Researcher: An arginine sits in a loop beside a largely hydrophobic patch on our target, an SRPBCC domain-containing protein from Pseudomonadota. We start from a 93-residue minibinder.

Target sequence: MAQFRSIFTIEASPTRVWDVLTDFGRYTEWNPLFQSAEGSLTSSSRVRLTHKPPFGRSIKLRGRIVRLEPERELILRTGSALPGLYRSETGFRLEAAEGVVRLHHHESFGGLAMGIVAGANGIKMQEGCYALNLAIKRRSEDQCWKSWPRARG

Starting binder: SNHVYNAEQQAEVDKMQKVAAKYGPLIWELLVDLQASSDGKLMAKLIKQIKKLIKQFQKQARPLYKDFMSKFGGDKAASQAYAADYGPLMKDS

The two are predicted to dock like this:
Amino acid sequence: MAQFRSIFTIEASPTRVWDVLTDFGRYTEWNPLFQSAEGSLTSSSRVRLTHKPPFGRSIKLRGRIVRLEPERELILRTGSALPGLYRSETGFRLEAAEGVVRLHHHESFGGLAMGIVAGANGIKMQEGCYALNLAIKRRSEDQCWKSWPRARG
Amino acid sequence: SNHVYNAEQQAEVDKMQKVAAKYGPLIWELLVDLQASSDGKLMAKLIKQIKKLIKQFQKQARPLYKDFMSKFGGDKAASQAYAADYGPLMKDS
């Protein structure tokens, strides 16, 4: 299984970062990897994603939210009609600190078909993960400067 | 993995990547078609075609995998990275 892990520091509240990640209907406005997303924000609910990889045409993915801890963790698991060919997991964990969020992002891909595709495109896959992190950071921070908390004594 | 191979190791990795580059785009197109289909007969045909391409990949990839491990198994970091990237792809499906 191919796995990509990264940590980005985002200068925004956990609430703001969480809102960016969970506003599936607005992914089309900013998300470079998931051109669209649909689903109810409840544990085990079905989700539908349109994934645009750096190396090819967009693919329709179906799956479920397998972890939902508000402002803490979101994990989506998707797969093909035949799970041995393609499985995918996208996860975000928010580690709140003073004035920032450390965003732990992982992408896992499995199945023999997806493994061959990922093996041919490993560097591009990592670049896609970085592009997503940067887009999350930019979207989270662009609105936060206008509404950042005032200092309190 | 993000391992940096030496020149001799990278030459072997390049051979494996060439085999993956031959089959990966073909498999991706069929996966896209499979995920867009609701026709059970078409889906079965696409799955059969994908499995055929996987077997063709493995026929060319398995000798390369064995050769890398034979030559570079003593380099623990390199062989572990290579096994993580390509080992799972050598399994029968």
């Amino acid at each position: 299984m191919a796995q990509f892990r990264s940590i980005f520091t985002i200068e925004a509240s956990p609430t703001r970062v969480w809102d960016v990640l969970t506003d599936f209907g607005r992914y089309t406005e900013w998300n470079p990897l998931f051109q669209s997303a649909e689903g109810s924000l409840t544990s085990s609910s079905r989700v539908r994603l349109t994934h645009k990889p750096p190396f090819g045409r967009s693919i329709k993915l179906r799956g479920r939210i397998v972890r939902l801890e508000p402002e803490r963790e979101l994990i989506l698991r998707t797969g093909s009609a035949l799970p041995g060919l393609y499985r995918s997991e996208t996860g975000f964990r928010l580690e709140a600190a003073e004035g920032v969020v450390r965003l732990h992002h992982h992408e896992s891909f499995g199945g023999l078909a997806m493994g061959i595709v990922a093996g041919a495109n490993g560097i591009k896959m990592q670049e896609g993960c970085y592009a997503l992190n940067l887009a999350i950071k930019r979207r989270s921070e662009d609105q936060c400067w206008k509404s950042w908390p005032r200092a309190r004594g | 993995s993000n391992h940096v191979y030496n020149a001799e190791q990278q030459a072997e990795v390049d051979k494996m990547q060439k085999v993956a580059a031959k089959y990966g785009p073909l498999i991706w197109e069929l996966l896209v078609d499979l995920q867009a289909s609701s026709d059970g007969k078409l889906m079965a045909k696409l799955i059969k075609q994908i499995k055929k391409l996987i077997k063709q990949f493995q026929k060319q990839a398995r000798p390369l995998y064995k050769d890398f491990m034979s030559k570079f198994g003593g380099d623990k970091a390199a062989s572990q990275a290579y096994a993580a990237d390509y080992g799972p792809l050598m399994k029968d499906s």

How do they meet?

Modeller: That arginine is the target's R57, and it forms salt bridges with E29 and D33 of the binder's first helix. Nearby, binder W28 lies among the target's P53, F55, I59, M114 and V117. The binder's second helix meets the target's L82, L85 and a helix bearing I116, which the third helix also reaches. Every structure and binding change here comes from a computational model's assessment of predicted interfaces, not from measurement.

Researcher: What happens with Q17→E + F57→L, in the binder's first and second helices?

Modeller: The predicted effect is neutral, so the start remains the working design. E17 reaches the target's I123, while the smaller L57 only grazes the target's I116, which the phenylalanine rested against. The pose shifts, with gains and losses that may cancel.

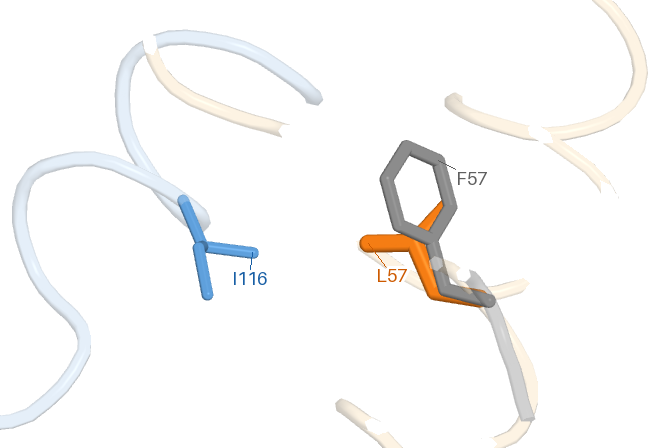
F57→L near target I116, with the old binder laid onto the new pose, the old side chain gray, the new one orange and the target blue. The close-ups each come from a single predicted structure, whose polar contacts are dashed; a bond that most other predictions lack is treated as absent in the text.

Researcher: And G24→V + I54→V, in the same two helices?

Modeller: The calculation disfavors the pair. V24 reaches the target's F55 and A120, but V54, a carbon shorter than isoleucine, gives up the target's L112 and A113 and keeps only I116. The pose moves too, and neither mutation can be blamed alone.

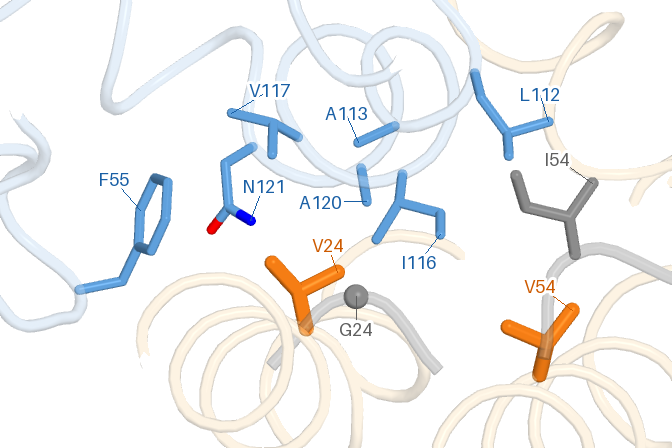
G24→V + I54→V with target F55, L112, A113, I116, V117, A120 and N121.

Researcher: What about L34→I, in the first helix?

Modeller: It is more likely to bind, by the model, and becomes the working design. Leucine only brushed the target's L85. Isoleucine settles against it, and binder L31 gains that contact too. Moving the branch closer to the backbone may improve the hydrophobic fit.

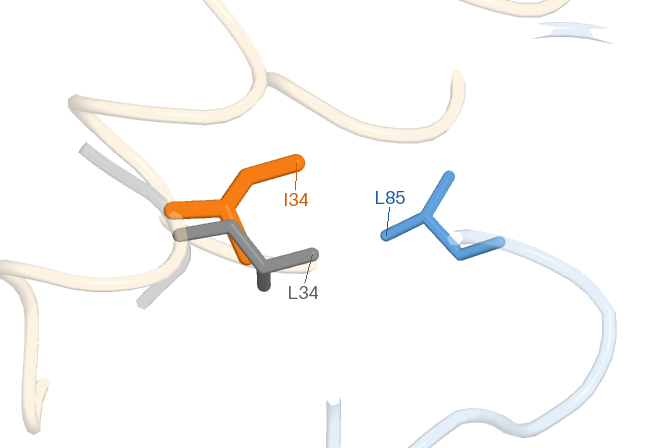
L34→I beside target L85.

Researcher: How does L31→M + F57→I fare, in the first and second helices?

Modeller: It is far inferior by the score. The flexible M31 extends beyond the target's L85 to I59, Y86 and M114, and I57 still meets the target's I116. But binder I27, I47 and I50 lose hydrophobic contacts, so the extra reach may cost fit elsewhere.

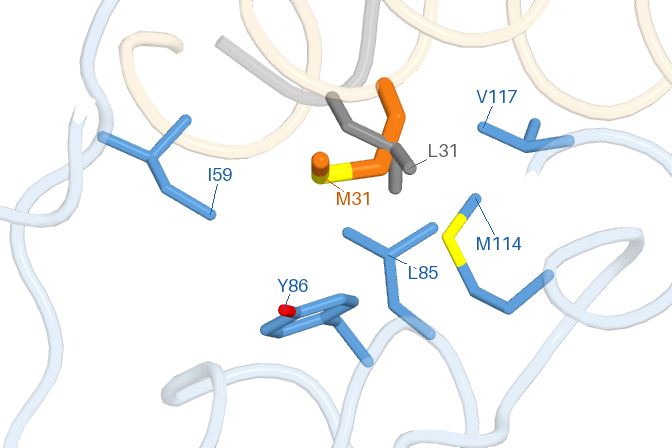
L31→M with target I59, L85, Y86, M114 and V117.

Researcher: Suppose the step is I54→L alone, in the second helix?

Modeller: That is predicted to be severely damaging. Isoleucine spans the target's L112, A113 and I116, whereas leucine retains only A113. Binder I47 and I50 also come away from the target's L82 and L85. The two side chains are isomers, so shape probably matters here beyond hydrophobicity.

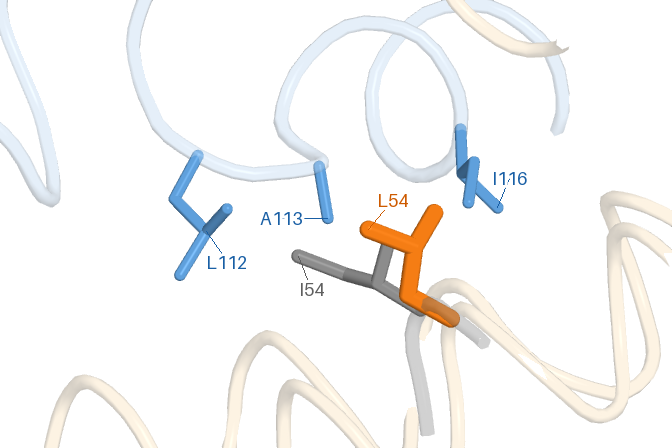
I54→L with target L112, A113 and I116.

Researcher: What does A20→W + W28→F do in the first helix?

Modeller: The predicted effect is strongly negative. W20 adds contacts with the target's I116 and G119, including a backbone hydrogen bond. F28 loses the target's Y86 and M114, and without the indole NH it cannot donate a hydrogen bond to the backbone of target R57. That loss is a plausible cause, although the bulk of W20 could contribute.

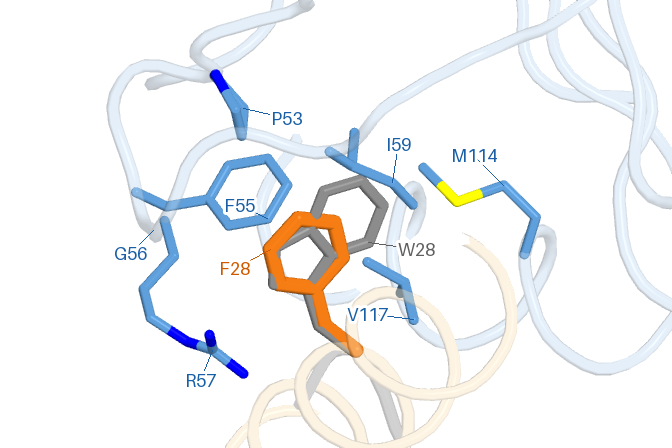
W28→F with target P53, F55, G56, R57, I59, M114 and V117.

Researcher: And V32→Y + Q35→W, further along that helix?

Modeller: The model makes this much less likely to bind. Y32 keeps the target's R57 but loses I59. W35 reaches the target's L61, L82 and Y86, yet gives up glutamine's hydrogen bond to the K60 backbone. Two large rings a turn apart may crowd this strand.

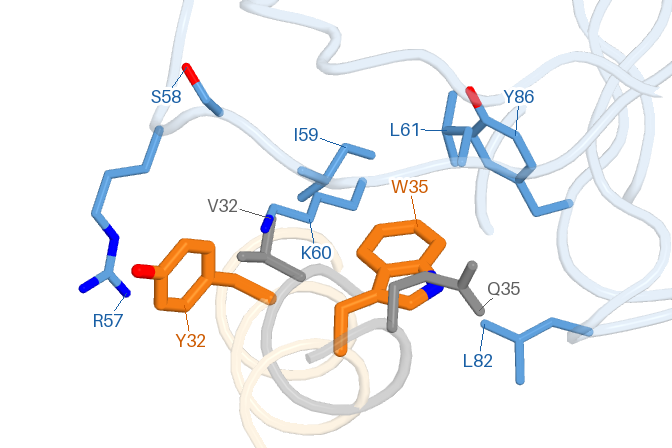
V32→Y + Q35→W with target R57, S58, I59, K60, L61, L82 and Y86.

Researcher: What comes of D33→E + I54→Y, in the first and second helices?

Modeller: The calculation heavily disfavors it. E33 keeps the negative charge but loses the salt bridge to the target's R57. Y54 meets the target's L112 and I116 while missing A113. This fits a preference for isoleucine at 54, though the step doesn't separate the two mutations.

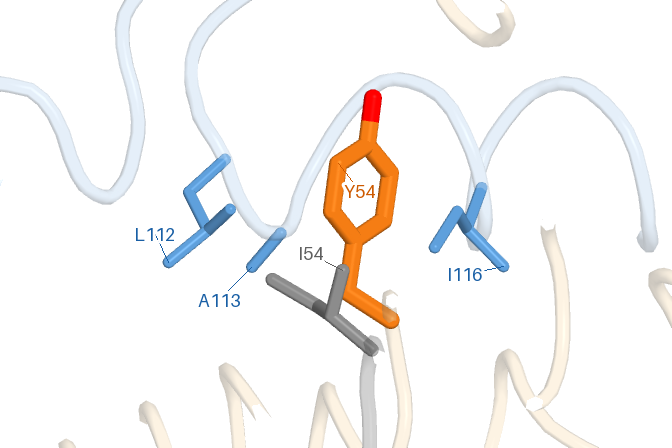
I54→Y with target L112, A113 and I116.

Researcher: How about Q35→E in the first helix + K91→L in the tail loop?

Modeller: Together they are predicted to be tolerated, with no real gain, so they aren't kept. E35 trades the hydrogen bond to the target's K60 for others with R62, S80 and Y86. Position 91 hardly reaches the target's L112 either way. The cost of stripping water from a carboxylate may offset the new bonds.

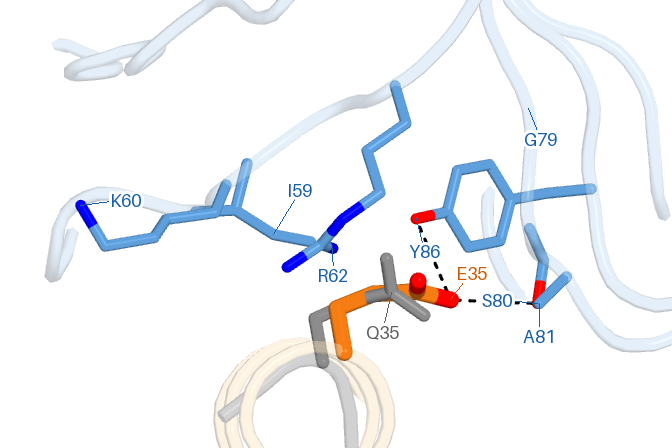
Q35→E with target I59, K60, R62, G79, S80, A81 and Y86.

Researcher: What about F57→Y, in the second helix?

Modeller: It is inferior by the score. The ring still lies against the target's I116, and the added hydroxyl shows no hydrogen bond to the target. Binder I47, I50 and L89 lose contacts with target leucines, so accommodating it may disturb neighboring packing.

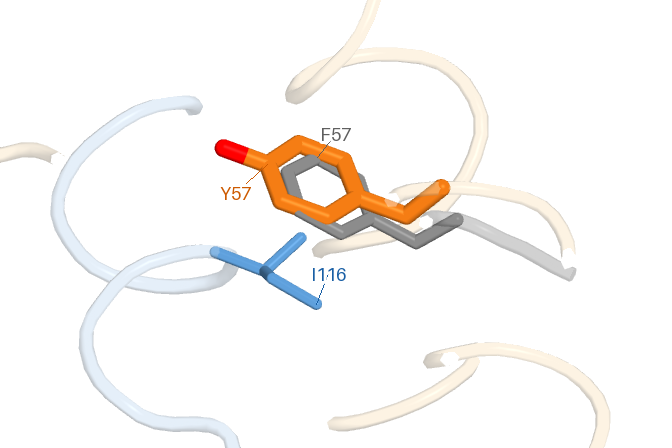
F57→Y beside target I116.

Researcher: And L89→M, in the third helix?

Modeller: The predicted effect is negative, and large. Leucine covers the target's L112, G115 and I116. Methionine keeps I116 but slides toward G119, leaving the other two. A branched side chain may cover this shallow surface better than a slender, flexible one.

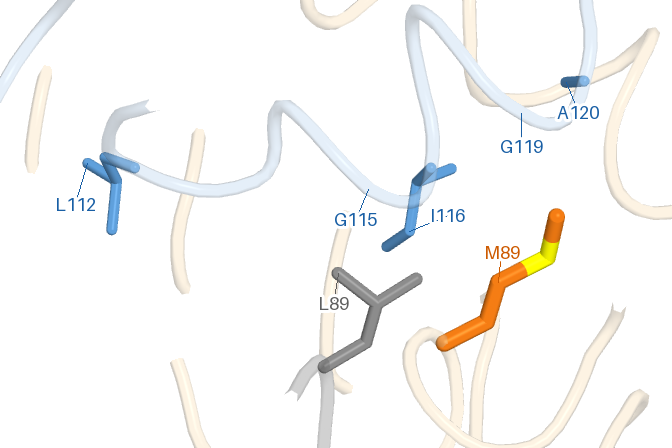
L89→M with target L112, G115, I116, G119 and A120.

Researcher: What does Y23→M do in the first helix?

Modeller: It leaves the design less likely to bind, by the model. Both side chains only skim the target's I116, so the contacts don't explain the result.

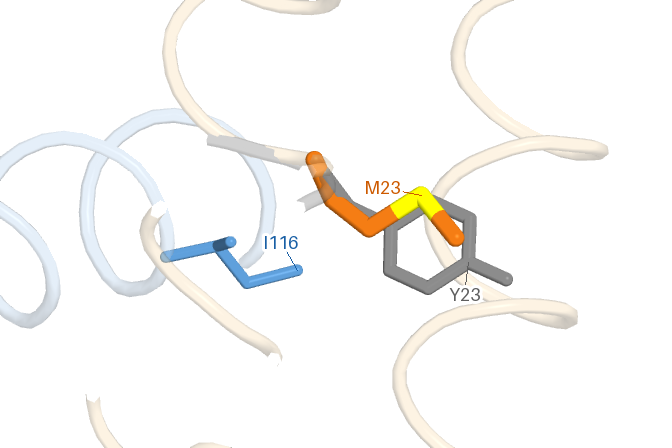
Y23→M near target I116.

Researcher: And I27→Y, a turn further on?

Modeller: That is strongly disfavored by the calculation. Isoleucine fits against the target's A113, I116 and V117. Tyrosine gains a hydrogen bond to the backbone of target L85 but loses I116, as does binder I54. The ring is probably too large for a spot where the two binder helices converge on the target.

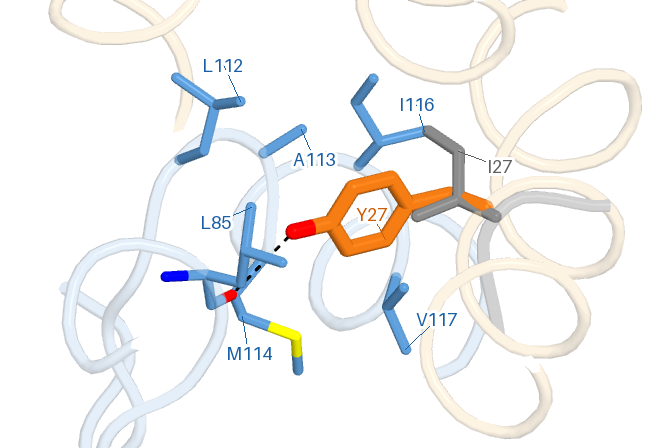
I27→Y with target L85, L112, A113, M114, I116 and V117.

Researcher: How does G24→A fare, in the first helix?

Modeller: It is predicted to be advantageous, and joins I34 in the working design. Glycine made only glancing contact, whereas alanine's methyl rests on the target's V117, although binder L31 loses the target's L85. Alanine may fill a small gap and steady the helix. The earlier valine came with another mutation, so the size limit here is uncertain.

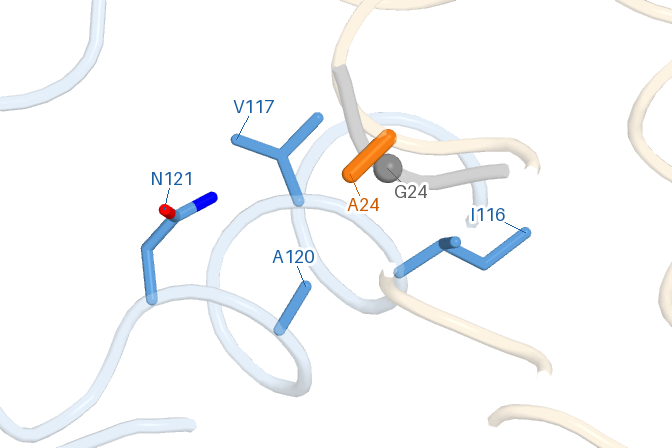
G24→A with target I116, V117, A120 and N121.

Researcher: What of Q17→N + E29→K, also in the first helix?

Modeller: The predicted effect is negative. Position 17 stays at the fringe, near the target's G119. K29 loses the salt bridge and puts a positive charge near the target's R57. Charge reversal is the likelier cause, though it isn't isolated.

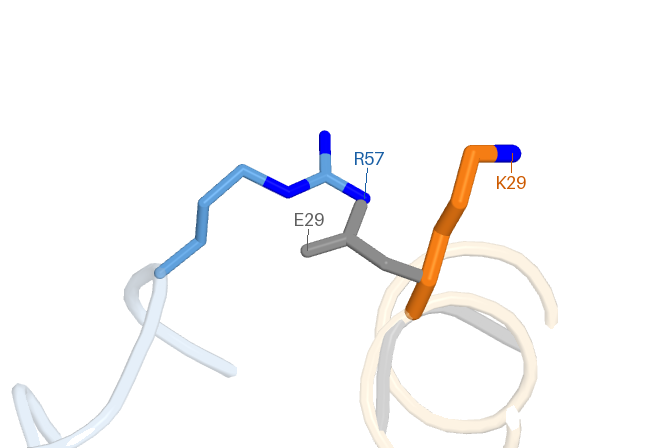
E29→K near target R57.

Researcher: And I47→L + L89→Y, in the second and third helices?

Modeller: The pair is inferior by the score. L47 keeps the target's L82 and L85. Y89 keeps G115 and I116, adding L112 and a hydrogen bond to the G115 backbone. Binder L31 swaps the target's Y86 for L85, but the contacts offer no clear reason for the decline.

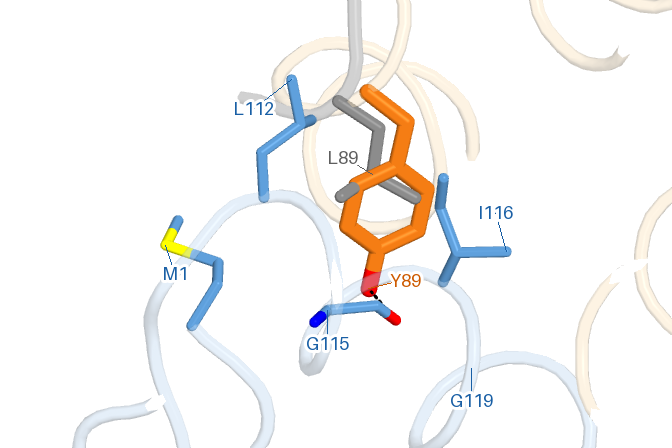
L89→Y with target M1, L112, G115, I116 and G119.

Researcher: What happens with A20→L + I34→H, in the first helix?

Modeller: The calculation favors them, and both enter the working design. Alanine met only the target's A120, while leucine also covers I116 and G119. I34 had no consistent contact by this stage, and H34 finds the target's L82. Binder Q17 gains a hydrogen bond to the backbone of target G119, while Q35 loses its bond to target K60. Wider coverage may explain the gain, but neither mutation can claim it alone.

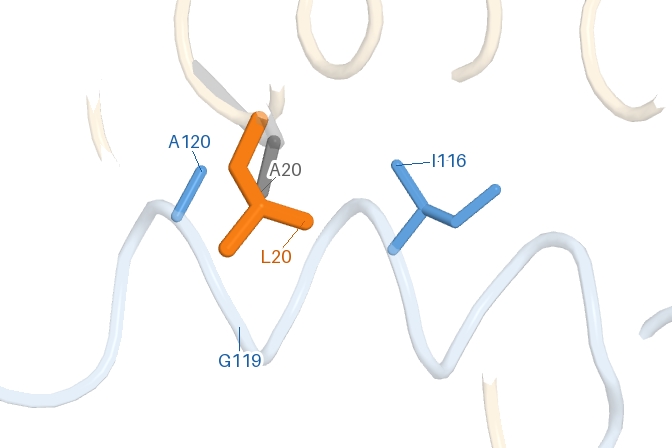
A20→L with target I116, G119 and A120.

Researcher: How about D33→E in the first helix + S93→N at the binder's C-terminus?

Modeller: They are about level by the score, and aren't kept. E33 again loses the salt bridge to the target's R57, and N93 loses serine's faint contact with the target's L112. That bridge therefore looks dispensable, which points toward Y54 as the trouble in the earlier pairing.

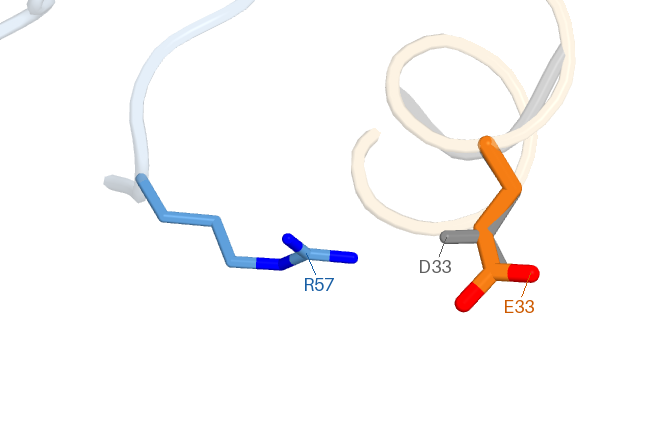
D33→E near target R57.

Researcher: Which design is best overall?

Modeller: The one carrying A20→L + G24→A + L34→H, with position 34 having passed through isoleucine. By the model, it is far more likely to bind than the start, and its predicted interface is confident.

Final binder: SNHVYNAEQQAEVDKMQKVLAKYAPLIWELLVDHQASSDGKLMAKLIKQIKKLIKQFQKQARPLYKDFMSKFGGDKAASQAYAADYGPLMKDS

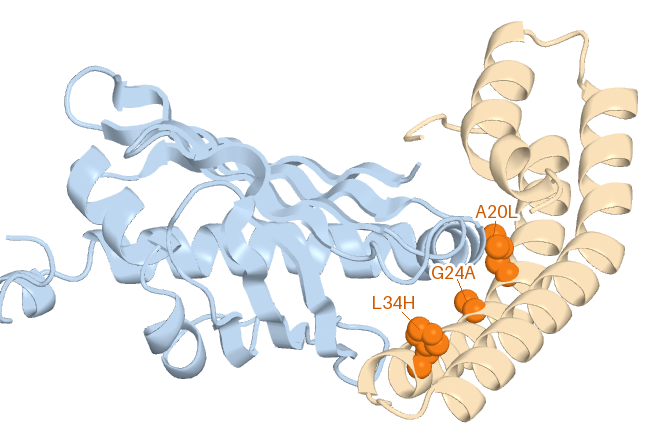
The whole final complex, with the target pale blue, the binder pale orange and side chains that differ from the start as orange spheres.

Researcher: So what does this target want from a binder?

Modeller: The predictions favor closely fitted hydrophobic side chains around the target's helix from L112 to A120. That means isoleucine at binder positions 27 and 54, phenylalanine at 57, leucine at 89 and alanine at 24. Leucine at 20 and histidine at 34 are favored as a pair. Binder I47 and I50 cover the target's L82 and L85, and several disfavored designs lost those contacts.

Near the target's R57, the predictions favor keeping binder W28, with its broad ring and backbone hydrogen bond, and an acidic residue at 29, alongside L31 and V32. That evidence comes from paired mutations. Binder positions 33, 91 and 93 appear more forgiving.

They argue against tyrosine at 27 or 57, leucine at 54, methionine at 23 or 89, and large rings at 32 and 35 together. Extra contacts or hydrogen bonds often came with poorer predicted binding, so the calculation appears to favor side chains that fill available space while leaving their neighbors in place.